# Replacing residues in an antibody against a DUF2250 protein

The starting design was an antibody Fv, a paired VH and VL, modelled against a DUF2250 domain-containing protein from unclassified Acidobacteriota.

Target sequence: MAGRTDADASLKHDLRRGEIIWVLKQDYPHLVTFRHLQLALRDRNIPVARRDLESYLSYLEEGGYIRCESHYDDQEAQNRILAAALTAKGLLLLDKKLTDPGVRF

Starting design: VH: QVQLVQSGAEVKKPGSSVKVSCKASGYTFDKHAISWVRQAPGQGLEWIGGIGVNRGIINYNAKFQGRVTITVDKSTTTAYMELSSLRSEDTAVYFCARGLGRSTASALQVWGQGTTVTVSS VL: DIQMTQSPSSLSASVGDRVTITCKASQSIGSALAWYQQKPGKAPKFLIYAASNRASGVPDRFSGSGSGTDFTLTISSLQPEDFATYFCQQYDEDPVTFGQGTKLEIK

Modelled complex:
């Protein structure tokens, strides 16, 4: 059932990841706090719940487009993302010198 | 306790292959990348490559491209590094290490104990 | 690839001394810089990440600073257990690369 609903949901998340890259570009190569990023997205009419923003950032981090600063604990084995910065590889996405199916502008 | 436990020492002949394992425990395996780093006797540290465990995104140091294969088995929380066409200059201690997050471009927070690979005729 | 150059290659110091080790990147890496301590026969020990953040359990006498291309590790009052080799590492881009190391020896 690869209908319009699945494609629309995928497009929404892809576009949000692109918005995150654009926001981080403004402060490249410096860190932007998680809270600042939430506020910047809200100001762009993208009110994203904490869990969704963490998911988007995790996707981008795994691709190497951003670098995250996280609180981590060996006992918990779970990182909480505190801030993110765009990487040089992330700039190549924005400049369309790289593509990722999960990131749209 | 976050722990990476590596397989034992290997003695190999030139032209053969070696496969080193790295068993991870104490954390959610797919939330962190695993990297492989080697250290020749009396030398510095050299990154071989790494894998973002969740998406399976592999990045190799170009120096090793074509000779190295990095894999993971999520069911056993084990990473593997196989280096082929061994030469004497591949004699080194091989470490696995866990990154801070899911990217292979990462500081390396937790290290395995190292696996000595000796390549000699 | 980003080259990481440490200075000095080796250093002799006494317990109680302040020690400074520098690390220079061949291009800007922002703050994506880690420091490691390694003793003979052991795996490296994670000390500092993001140029200045101490890893869990690392004593206050270790501090890191810098951004861009120039980075410094400082040990404010050297202890007997601090004699080791120290490596910097950039993680701004793949391949991540290490400095050649600085061997800190007892005078």
């Amino acid at each position: 059932m690869a209908g319009r609903t699945d494609a629309d949901a995928s497009l929404k998340h892809d576009l949000r990841r692109g918005e995150i890259i654009w926001v981080l570009k403004q402060d490249y190569p410096h860190l932007v706090t998680f809270r600042h990023l939430q506020l910047a997205l809200r100001d762009r009419n993208i009110p994203v719940a904490r869990r969704d923003l963490e998911s988007y950032l995790s996707y981008l981090e795994e691709g190497g487009y951003i670098r995250c600063e996280s609180h981590y604990d060996d006992q918990e084995a779970q990182n909480r993302i505190l801030a993110a910065a765009l990487t040089a590889k992330g700039l190549l996405l924005l400049d369309k010198k790289l593509t990722d199916p999960g990131v749209r502008f | 306790q976050v722990q990476l436990v590596q397989s034992g020492a290997e003695v190999k002949k030139p032209g053969s292959s070696v496969k080193v394992s790295c068993k991870a425990s104490g954390y959610t395996f797919d939330k962190h990348a695993i990297s492989w780093v080697r250290q020749a006797p009396g030398q510095g540290l050299e990154w071989i490559g790494g894998i973002g465990v969740n998406r399976g995104i592999i990045n190799y140091n170009a120096k090793f491209q074509g000779r190295v294969t990095i894999t993971v088995d999520k069911s056993t929380t084990t990473a593997y590094m196989e280096l082929s066409s061994l030469r004497s200059e591949d004699t080194a201690v091989y470490f696995c290490a866990r990154g801070l997050g899911r990217s292979t471009a990462s500081a390396l927070q937790v290290w395995g104990q190292g696996t000595t690979v000796t390549v000699s005729s | 690839d980003i080259q990481m150059t440490q200075s000095p290659s080796s250093l002799s110091a006494s317990v109680g001394d302040r020690v400074t080790i520098t690390c220079k990147a061949s291009q800007s890496i922002g703050s994506a810089l880690a420091w490691y301590q390694q003793k003979p026969g052991k795996a490296p020990k994670f000390l500092i990440y993001a140029a200045s953040n101490r890893a869990s359990g690392v004593p206050d006498r270790f501090s890191g600073s810098g951004s861009g291309t120039d980075f410094t590790l400082t040990i404010s009052s050297l202890q007997p257990e601090d004699f080791a080799t120290y490596f910097c590492q950039q993680y701004d881009e793949d391949p991540v690369t290490f400095g050649q190391g600085t061997k800190l020896e007892i005078k």

Numbering runs sequentially along each chain and follows no antibody scheme. All structures and binding effects here are model predictions, so experiments might show something different.

Two VH loops, CDR-H2 and CDR-H3, met at a target helix carrying Ser58, Tyr59, Glu61 and Glu62. CDR-H2 also reached target Asp100, while CDR-H3 extended to a loop containing target Tyr72 and Asn79. VL sat alongside, with CDR-L1 and CDR-L3 around target Arg67 and CDR-L2 hydrogen-bonded to target Glu69.

A script chose the replacements. Each mutant was built on, and compared with, the best design so far, called the template.

## 1. VH R55H

VH Arg55, in CDR-H2, lay against target Tyr59 and Glu62, hydrogen-bonded to both, and formed a salt bridge with target Asp100. The predicted effect of R55H was weaker binding. No reliable pose emerged, but histidine, shorter and mostly uncharged, probably could not maintain that network.

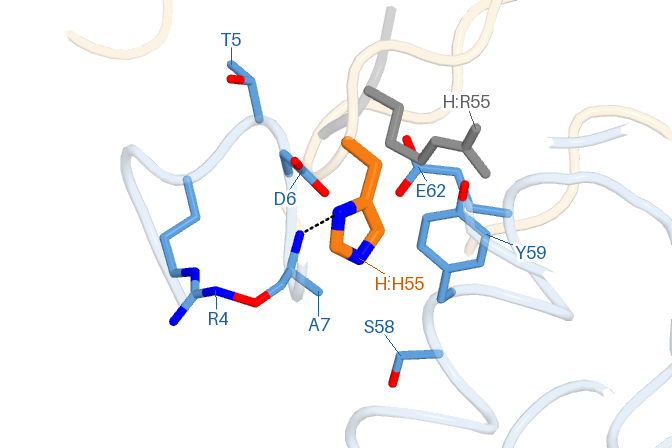
VH R55H near target Ser58, Tyr59 and Glu62, with the old side chain gray, the new one orange and target residues blue. Dashes in these pictures mark polar contacts in a single prediction; the text counts only contacts that most of the models share.

## 2. VH R98H + R102W

In CDR-H3, VH Arg98 had no consistent target contact, while VH Arg102 rested against target Ser58 and Glu62. The pair's computed effect on binding was unfavorable. The mutant could not be placed with confidence. Removing positive charges near an acidic surface may have hurt, though neither replacement was tested alone.

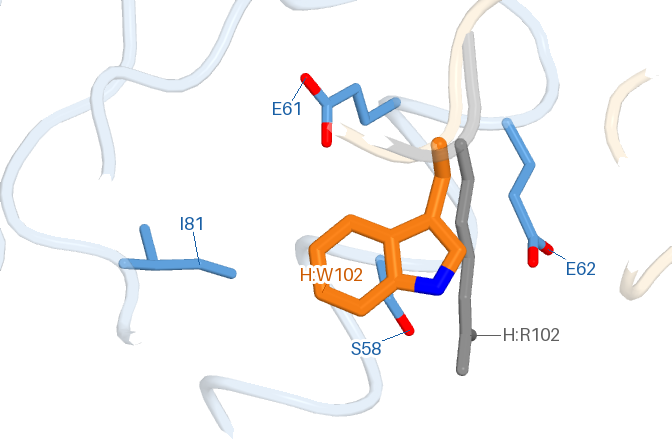
VH R102W with target Ser58, Glu61, Glu62 and Ile81.

## 3. VH R55K

Lysine kept the positive charge at VH position 55, where arginine bridged target Tyr59, Glu62 and Asp100. This mutant was predicted to be a worse binder than the template. Its pose was uncertain, but charge alone seemed insufficient: lysine lacks arginine's flat guanidinium group, which can donate several hydrogen bonds at once.

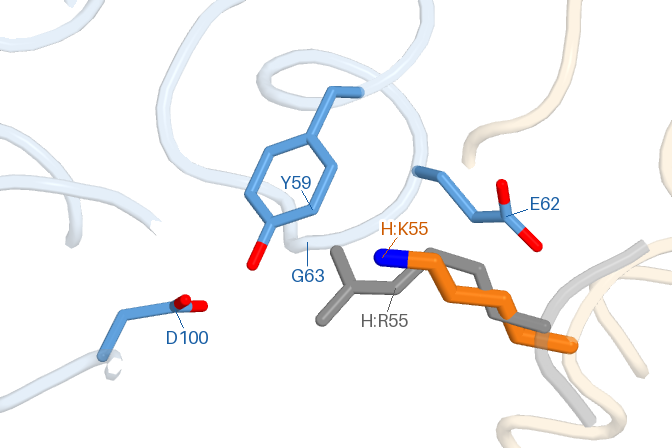
VH R55K with target Tyr59, Glu62 and Asp100.

## 4. VH G56F

VH Gly56, in CDR-H2, only grazed target Glu62. In silico, G56F left affinity about the same, and the template was kept. Phenylalanine also just grazed that glutamate, suggesting that the ring found room but no partner. Elsewhere, VL Ala32 and Tyr91 lost their packing against target Arg67.

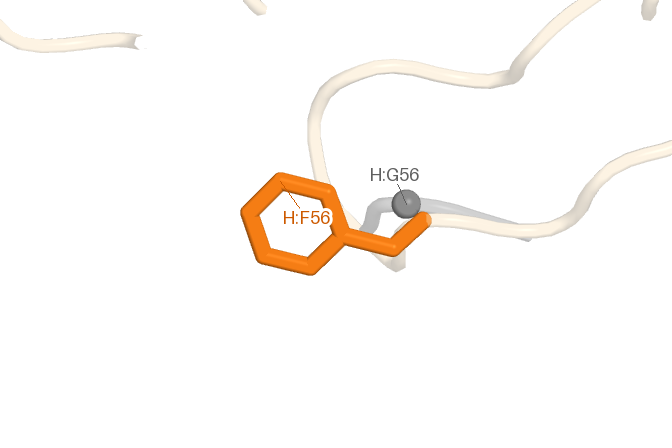
VH G56F, with no target residue near enough to draw.

## 5. VL Y49L

The framework residue VL Tyr49 brushed target Ser70 and Tyr72. With leucine there, predicted affinity was lower than the template's. There was no dependable pose, and such light contacts did not explain the loss. The tyrosine may have supported neighboring binder loops.

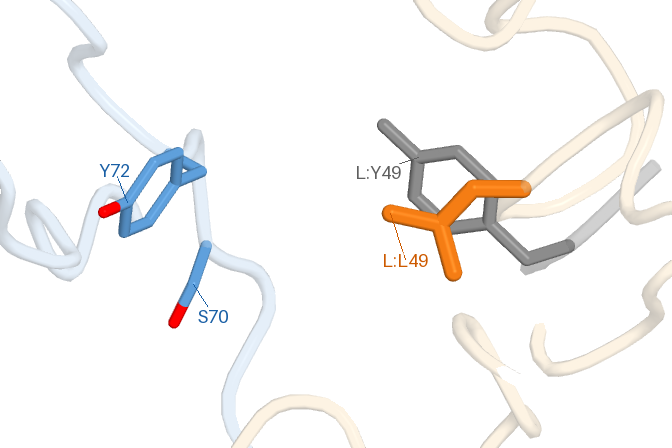
VL Y49L with target Ser70 and Tyr72.

## 6. VH R55H + L100V

Histidine again displaced VH Arg55 from target Tyr59, Glu62 and Asp100, while valine replaced VH Leu100 in CDR-H3, whose backbone hydrogen-bonded to target Asn79. The expected result was weaker binding. The new contacts were unresolved. R55H had been unfavorable alone, so little could be learned about the valine.

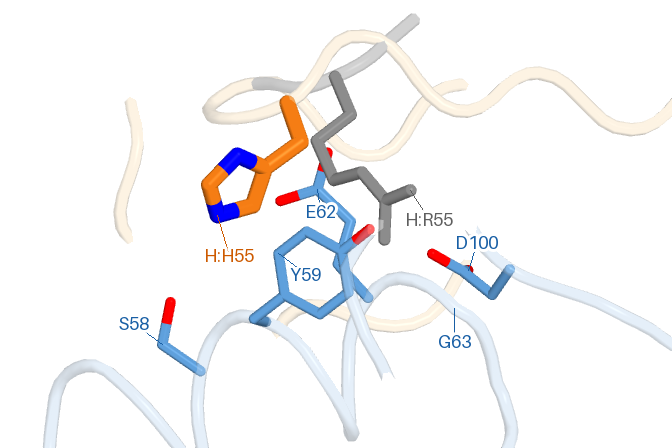
VH R55H with target Ser58, Tyr59, Glu62 and Asp100.

## 7. VH G52N + L100T

VH Gly52, in CDR-H2, lightly touched target Glu62, and VH Leu100 made its backbone bond to target Asn79. The modelled effect of replacing both was unfavorable, and no trustworthy pose was found. Asparagine might have crowded CDR-H2, or the beta-branched threonine might have reshaped CDR-H3.

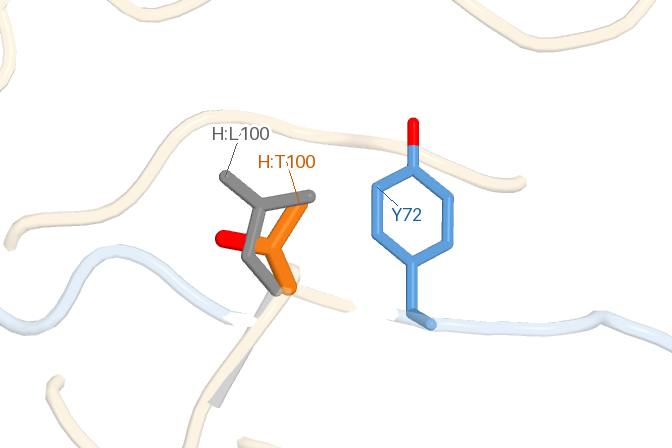
VH L100T, laid onto the template's pose, with target Tyr72.

## 8. VH Y27F + R55K

This mutant removed the hydroxyl of VH Tyr27, a CDR-H1 residue skimming target Ala77, and repeated the lysine replacement beside target Tyr59 and Asp100. It was computed to bind less well than the template. Its placement was unclear, and R55K alone could have accounted for the decline.

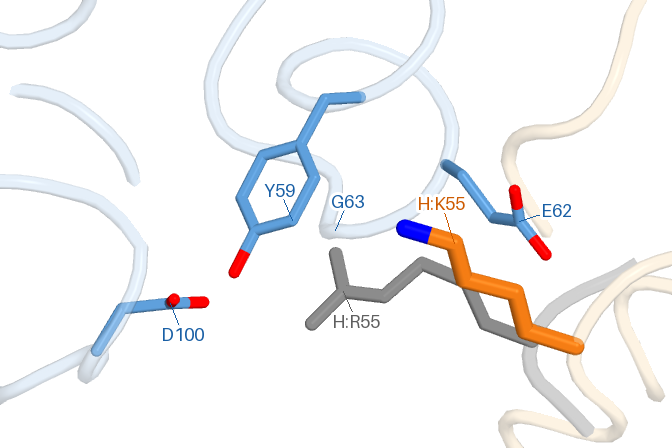
VH R55K with target Tyr59, Glu62, Gly63 and Asp100.

## 9. VL A32D + S56I

VL Ala32, in CDR-L1, sat against target Arg67, whereas VL Ser56, in CDR-L2, had no lasting contact. In silico, the pair lowered affinity. Aspartate beside arginine might have promised a salt bridge, but no reliable pose supported one. The cost of burying a charge was one possible cause, and the isoleucine another.

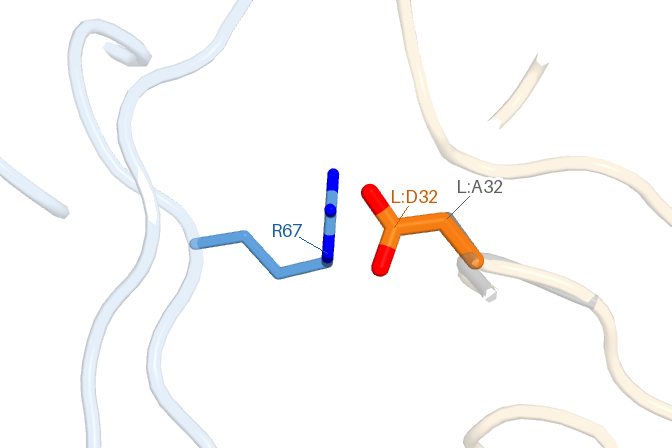
VL A32D, laid onto the template's pose, with target Arg67.

## 10. VH N54E

VH Asn54, in CDR-H2, leaned on target Glu62 and hydrogen-bonded to it through both backbone and side chain. With glutamate there, predicted affinity was higher, and this mutant became the template.

VH Glu54 kept only the backbone bond and brought a negative charge close to target Glu62, which would normally be a penalty. However, the backbone of VH Gly56 gained a hydrogen bond to the same target residue. A better-seated loop may have outweighed the repulsion, although the contacts did not fully explain the gain.

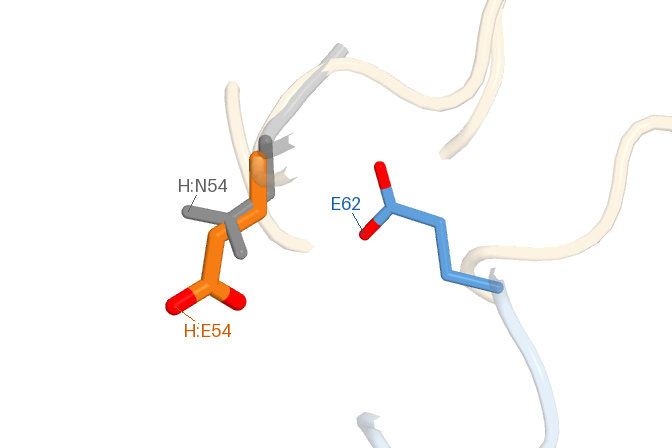
VH N54E with target Glu62.

## 11. VH E54Y + R55K

VH Glu54 and Arg55 both held target Glu62 through their backbones, and the arginine also engaged target Tyr59 and Asp100. The predicted effect of replacing them was much weaker binding. No clear pose remained. Giving up the glutamate probably compounded the known cost of lysine.

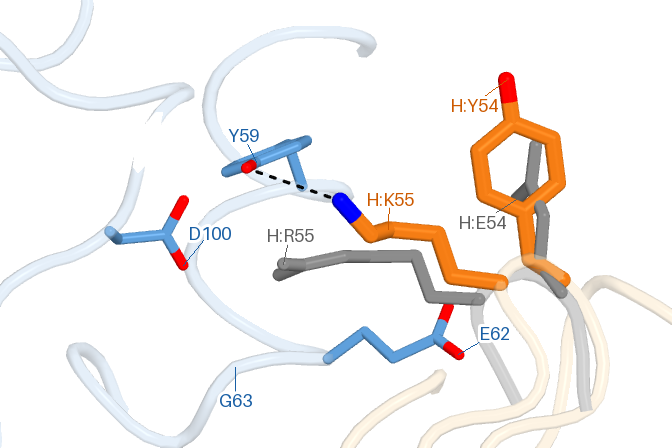
VH E54Y + R55K with target Tyr59, Glu62 and Asp100.

## 12. VH E54R + R102N

VH Glu54 bonded to target Glu62. In this template, VH Arg102 lay along target Ser58, Glu61 and Glu62, hydrogen-bonding to the serine and, by its backbone, to Glu61. The computed effect of the two replacements was unfavorable.

VH Arg54 made only glancing contacts, despite its seemingly suitable charge. VH Asn102 kept the backbone bond and the packing against target Glu62 but lost target Ser58. Either loss could have loosened the hold on the helix, and contact gained between VH Gln109 and target Tyr72 apparently did not compensate.

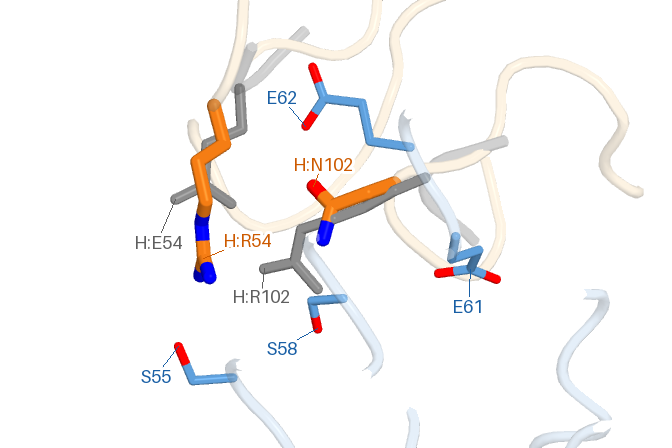
VH E54R + R102N with target Ser55, Ser58, Glu61 and Glu62.

## 13. VH I57V + VL D92N

VH Ile57, in CDR-H2, rested on target Glu62, and VL Asp92, in CDR-L3, formed a salt bridge with target Arg67. The mutant was predicted to be a better binder, so both replacements entered the template.

The smaller VH Val57 preserved the packing, while VL Asn92 traded the salt bridge for backbone and side-chain hydrogen bonds to target Arg67. Neutral hydrogen bonding may have suited this spot, but the two contributions could not be separated.

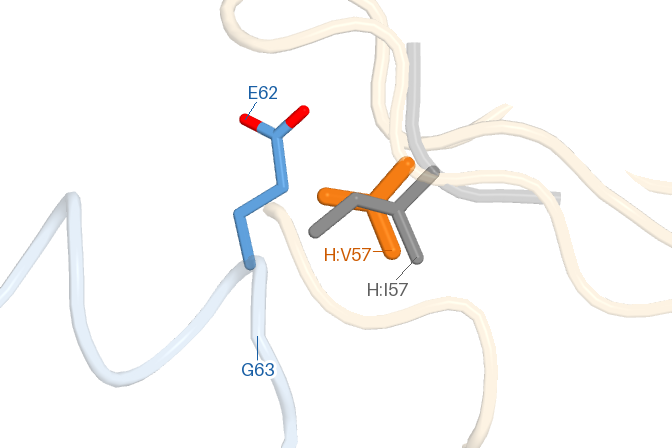
VH I57V with target Glu62 and Gly63.

## 14. VH L100R + VL A32Y

By now VH Leu100 lay against target Tyr72, and VL Ala32 scarcely reached target Arg67. In silico, the pair raised affinity, and both replacements were carried forward.

VH Arg100 stayed on target Tyr72, joined by VH His32. Arginine can stack on aromatic rings, and its charge may have suited this acidic face. VL Tyr32 packed against target Arg67 and hydrogen-bonded to it. That arginine also gained a bond from the VL Tyr91 backbone and lost the one from the VL Asn92 side chain, while VH Ser103 eased off target Glu61.

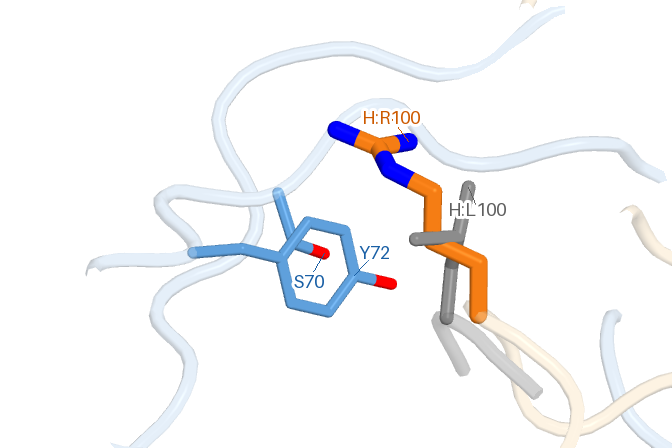
VH L100R with target Ser70 and Tyr72.

## 15. VL Y32A

This reversal removed the VL Tyr32 ring and its hydrogen bond to target Arg67. Predicted affinity was similar to the template's, and tyrosine stayed.

Alanine still packed against target Arg67, which regained its bond to the VL Asn92 side chain and lost the one to VL Tyr91. VH Arg100 added a bond to the backbone of target Ser70. With the tyrosine dispensable, VH L100R was the likelier source of the previous gain.

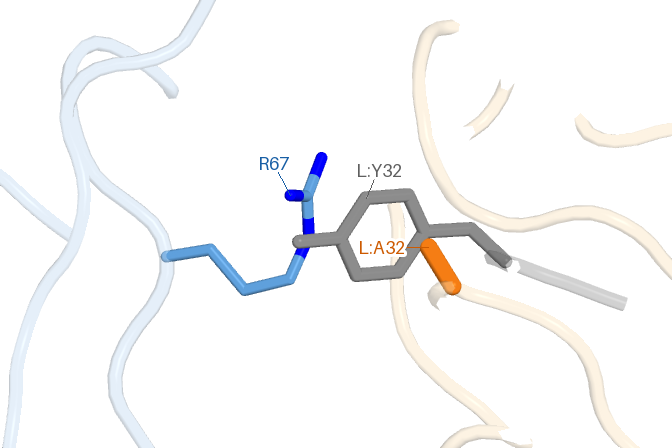
VL Y32A with target Arg67.

## 16. VH T28S + S103T

VH Thr28, in CDR-H1, brushed target Glu76 and Ala77, and VH Ser103, in CDR-H3, brushed target Glu61, Glu62 and Gly64. Binding was expected to be neither stronger nor weaker, so the template stood.

VH Ser28 had no stable contact, while VH Thr103 hydrogen-bonded to the backbone of target Glu61. Target Arg67 gained a bond to the VH Ala105 backbone and lost its bond to VL Tyr32. These exchanges may simply have cancelled out.

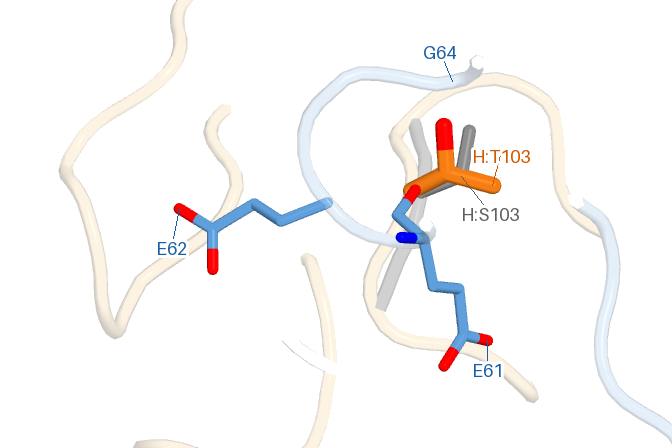
VH S103T with target Glu61, Glu62 and Gly64.

## 17. VH R100N + R102D

VH Arg100 covered target Tyr72, and VH Arg102 ran along target Ser58, Glu61 and Glu62. The modelled effect of replacing both was strongly unfavorable. The complex had no dependable pose, but removing two positive charges and putting aspartate beside two target glutamates plausibly turned attraction into repulsion.

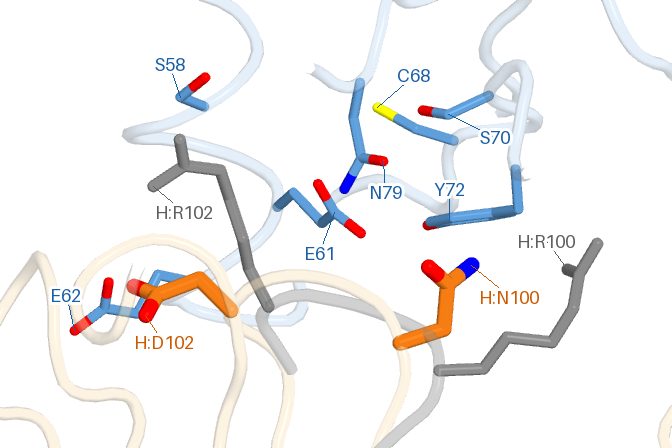
VH R100N + R102D, laid onto the template's pose, with target Ser58, Glu61, Glu62 and Tyr72.

## 18. VH R55P + VL N92L

VH Arg55 still linked target Tyr59, Glu62 and Asp100, and the VL Asn92 backbone bonded to target Arg67. The mutant was predicted to be a far worse binder than the template. Its contacts could not be established. Proline lacks both arginine's side chain and a backbone NH, making it the likelier cause, though leucine may have contributed.

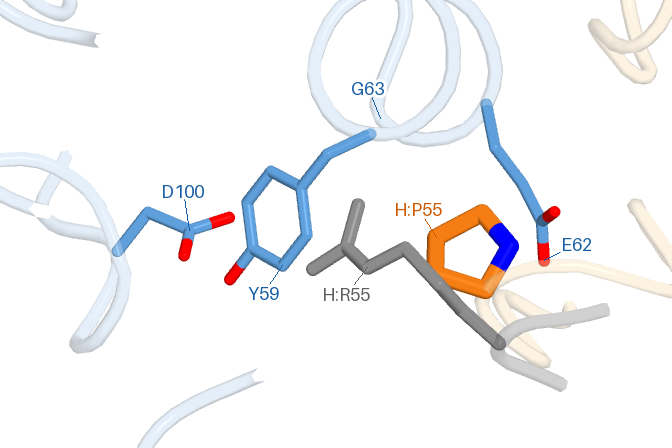
VH R55P, laid onto the template's pose, with target Tyr59, Glu62 and Asp100.

## The final design and what the target wants

The best design was mutant 14, carrying VH N54E + I57V + L100R and VL A32Y + D92N. It was predicted to bind far better than the start, with a confidently modelled interface.

Final design: VH: QVQLVQSGAEVKKPGSSVKVSCKASGYTFDKHAISWVRQAPGQGLEWIGGIGVERGVINYNAKFQGRVTITVDKSTTTAYMELSSLRSEDTAVYFCARGRGRSTASALQVWGQGTTVTVSS VL: DIQMTQSPSSLSASVGDRVTITCKASQSIGSYLAWYQQKPGKAPKFLIYAASNRASGVPDRFSGSGSGTDFTLTISSLQPEDFATYFCQQYNEDPVTFGQGTKLEIK

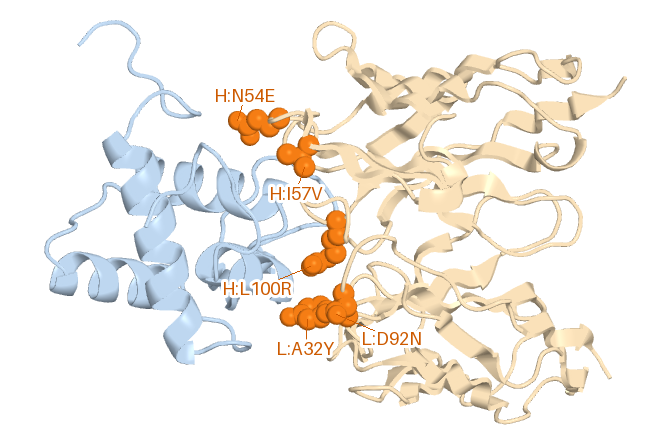
The final complex, with the target pale blue, the binder pale orange and side chains that differ from the start as orange spheres.

Above all, the predictions favored arginine at VH position 55, spanning target Tyr59, Glu62 and Asp100. Even lysine was no substitute. Around it, they favored a CDR-H2 whose backbone hydrogen-bonded to target Glu62, with glutamate at VH position 54 and an aliphatic side chain such as valine at VH position 57.

In CDR-H3, they favored VH Arg100 against target Tyr72 and VH Arg102 along the acidic helix, although the evidence for the latter came only from double mutants. VH Tyr27, His32 and Arg98 completed that side by engaging target Glu76, the arginine through a salt bridge. Target Arg67 was held by the backbones of VL Tyr91 and Asn92, with either tyrosine or alanine acceptable at VL position 32.

The predictions argued against replacing VH Arg55, stripping arginines from CDR-H3 or swapping VL Tyr49 for leucine. More tentatively, they disfavored aspartate at VH position 102 or VL position 32. They also cautioned against choosing residues by charge alone, since the favored design had gained a like-charge pairing at target Glu62 and given up a salt bridge at target Arg67.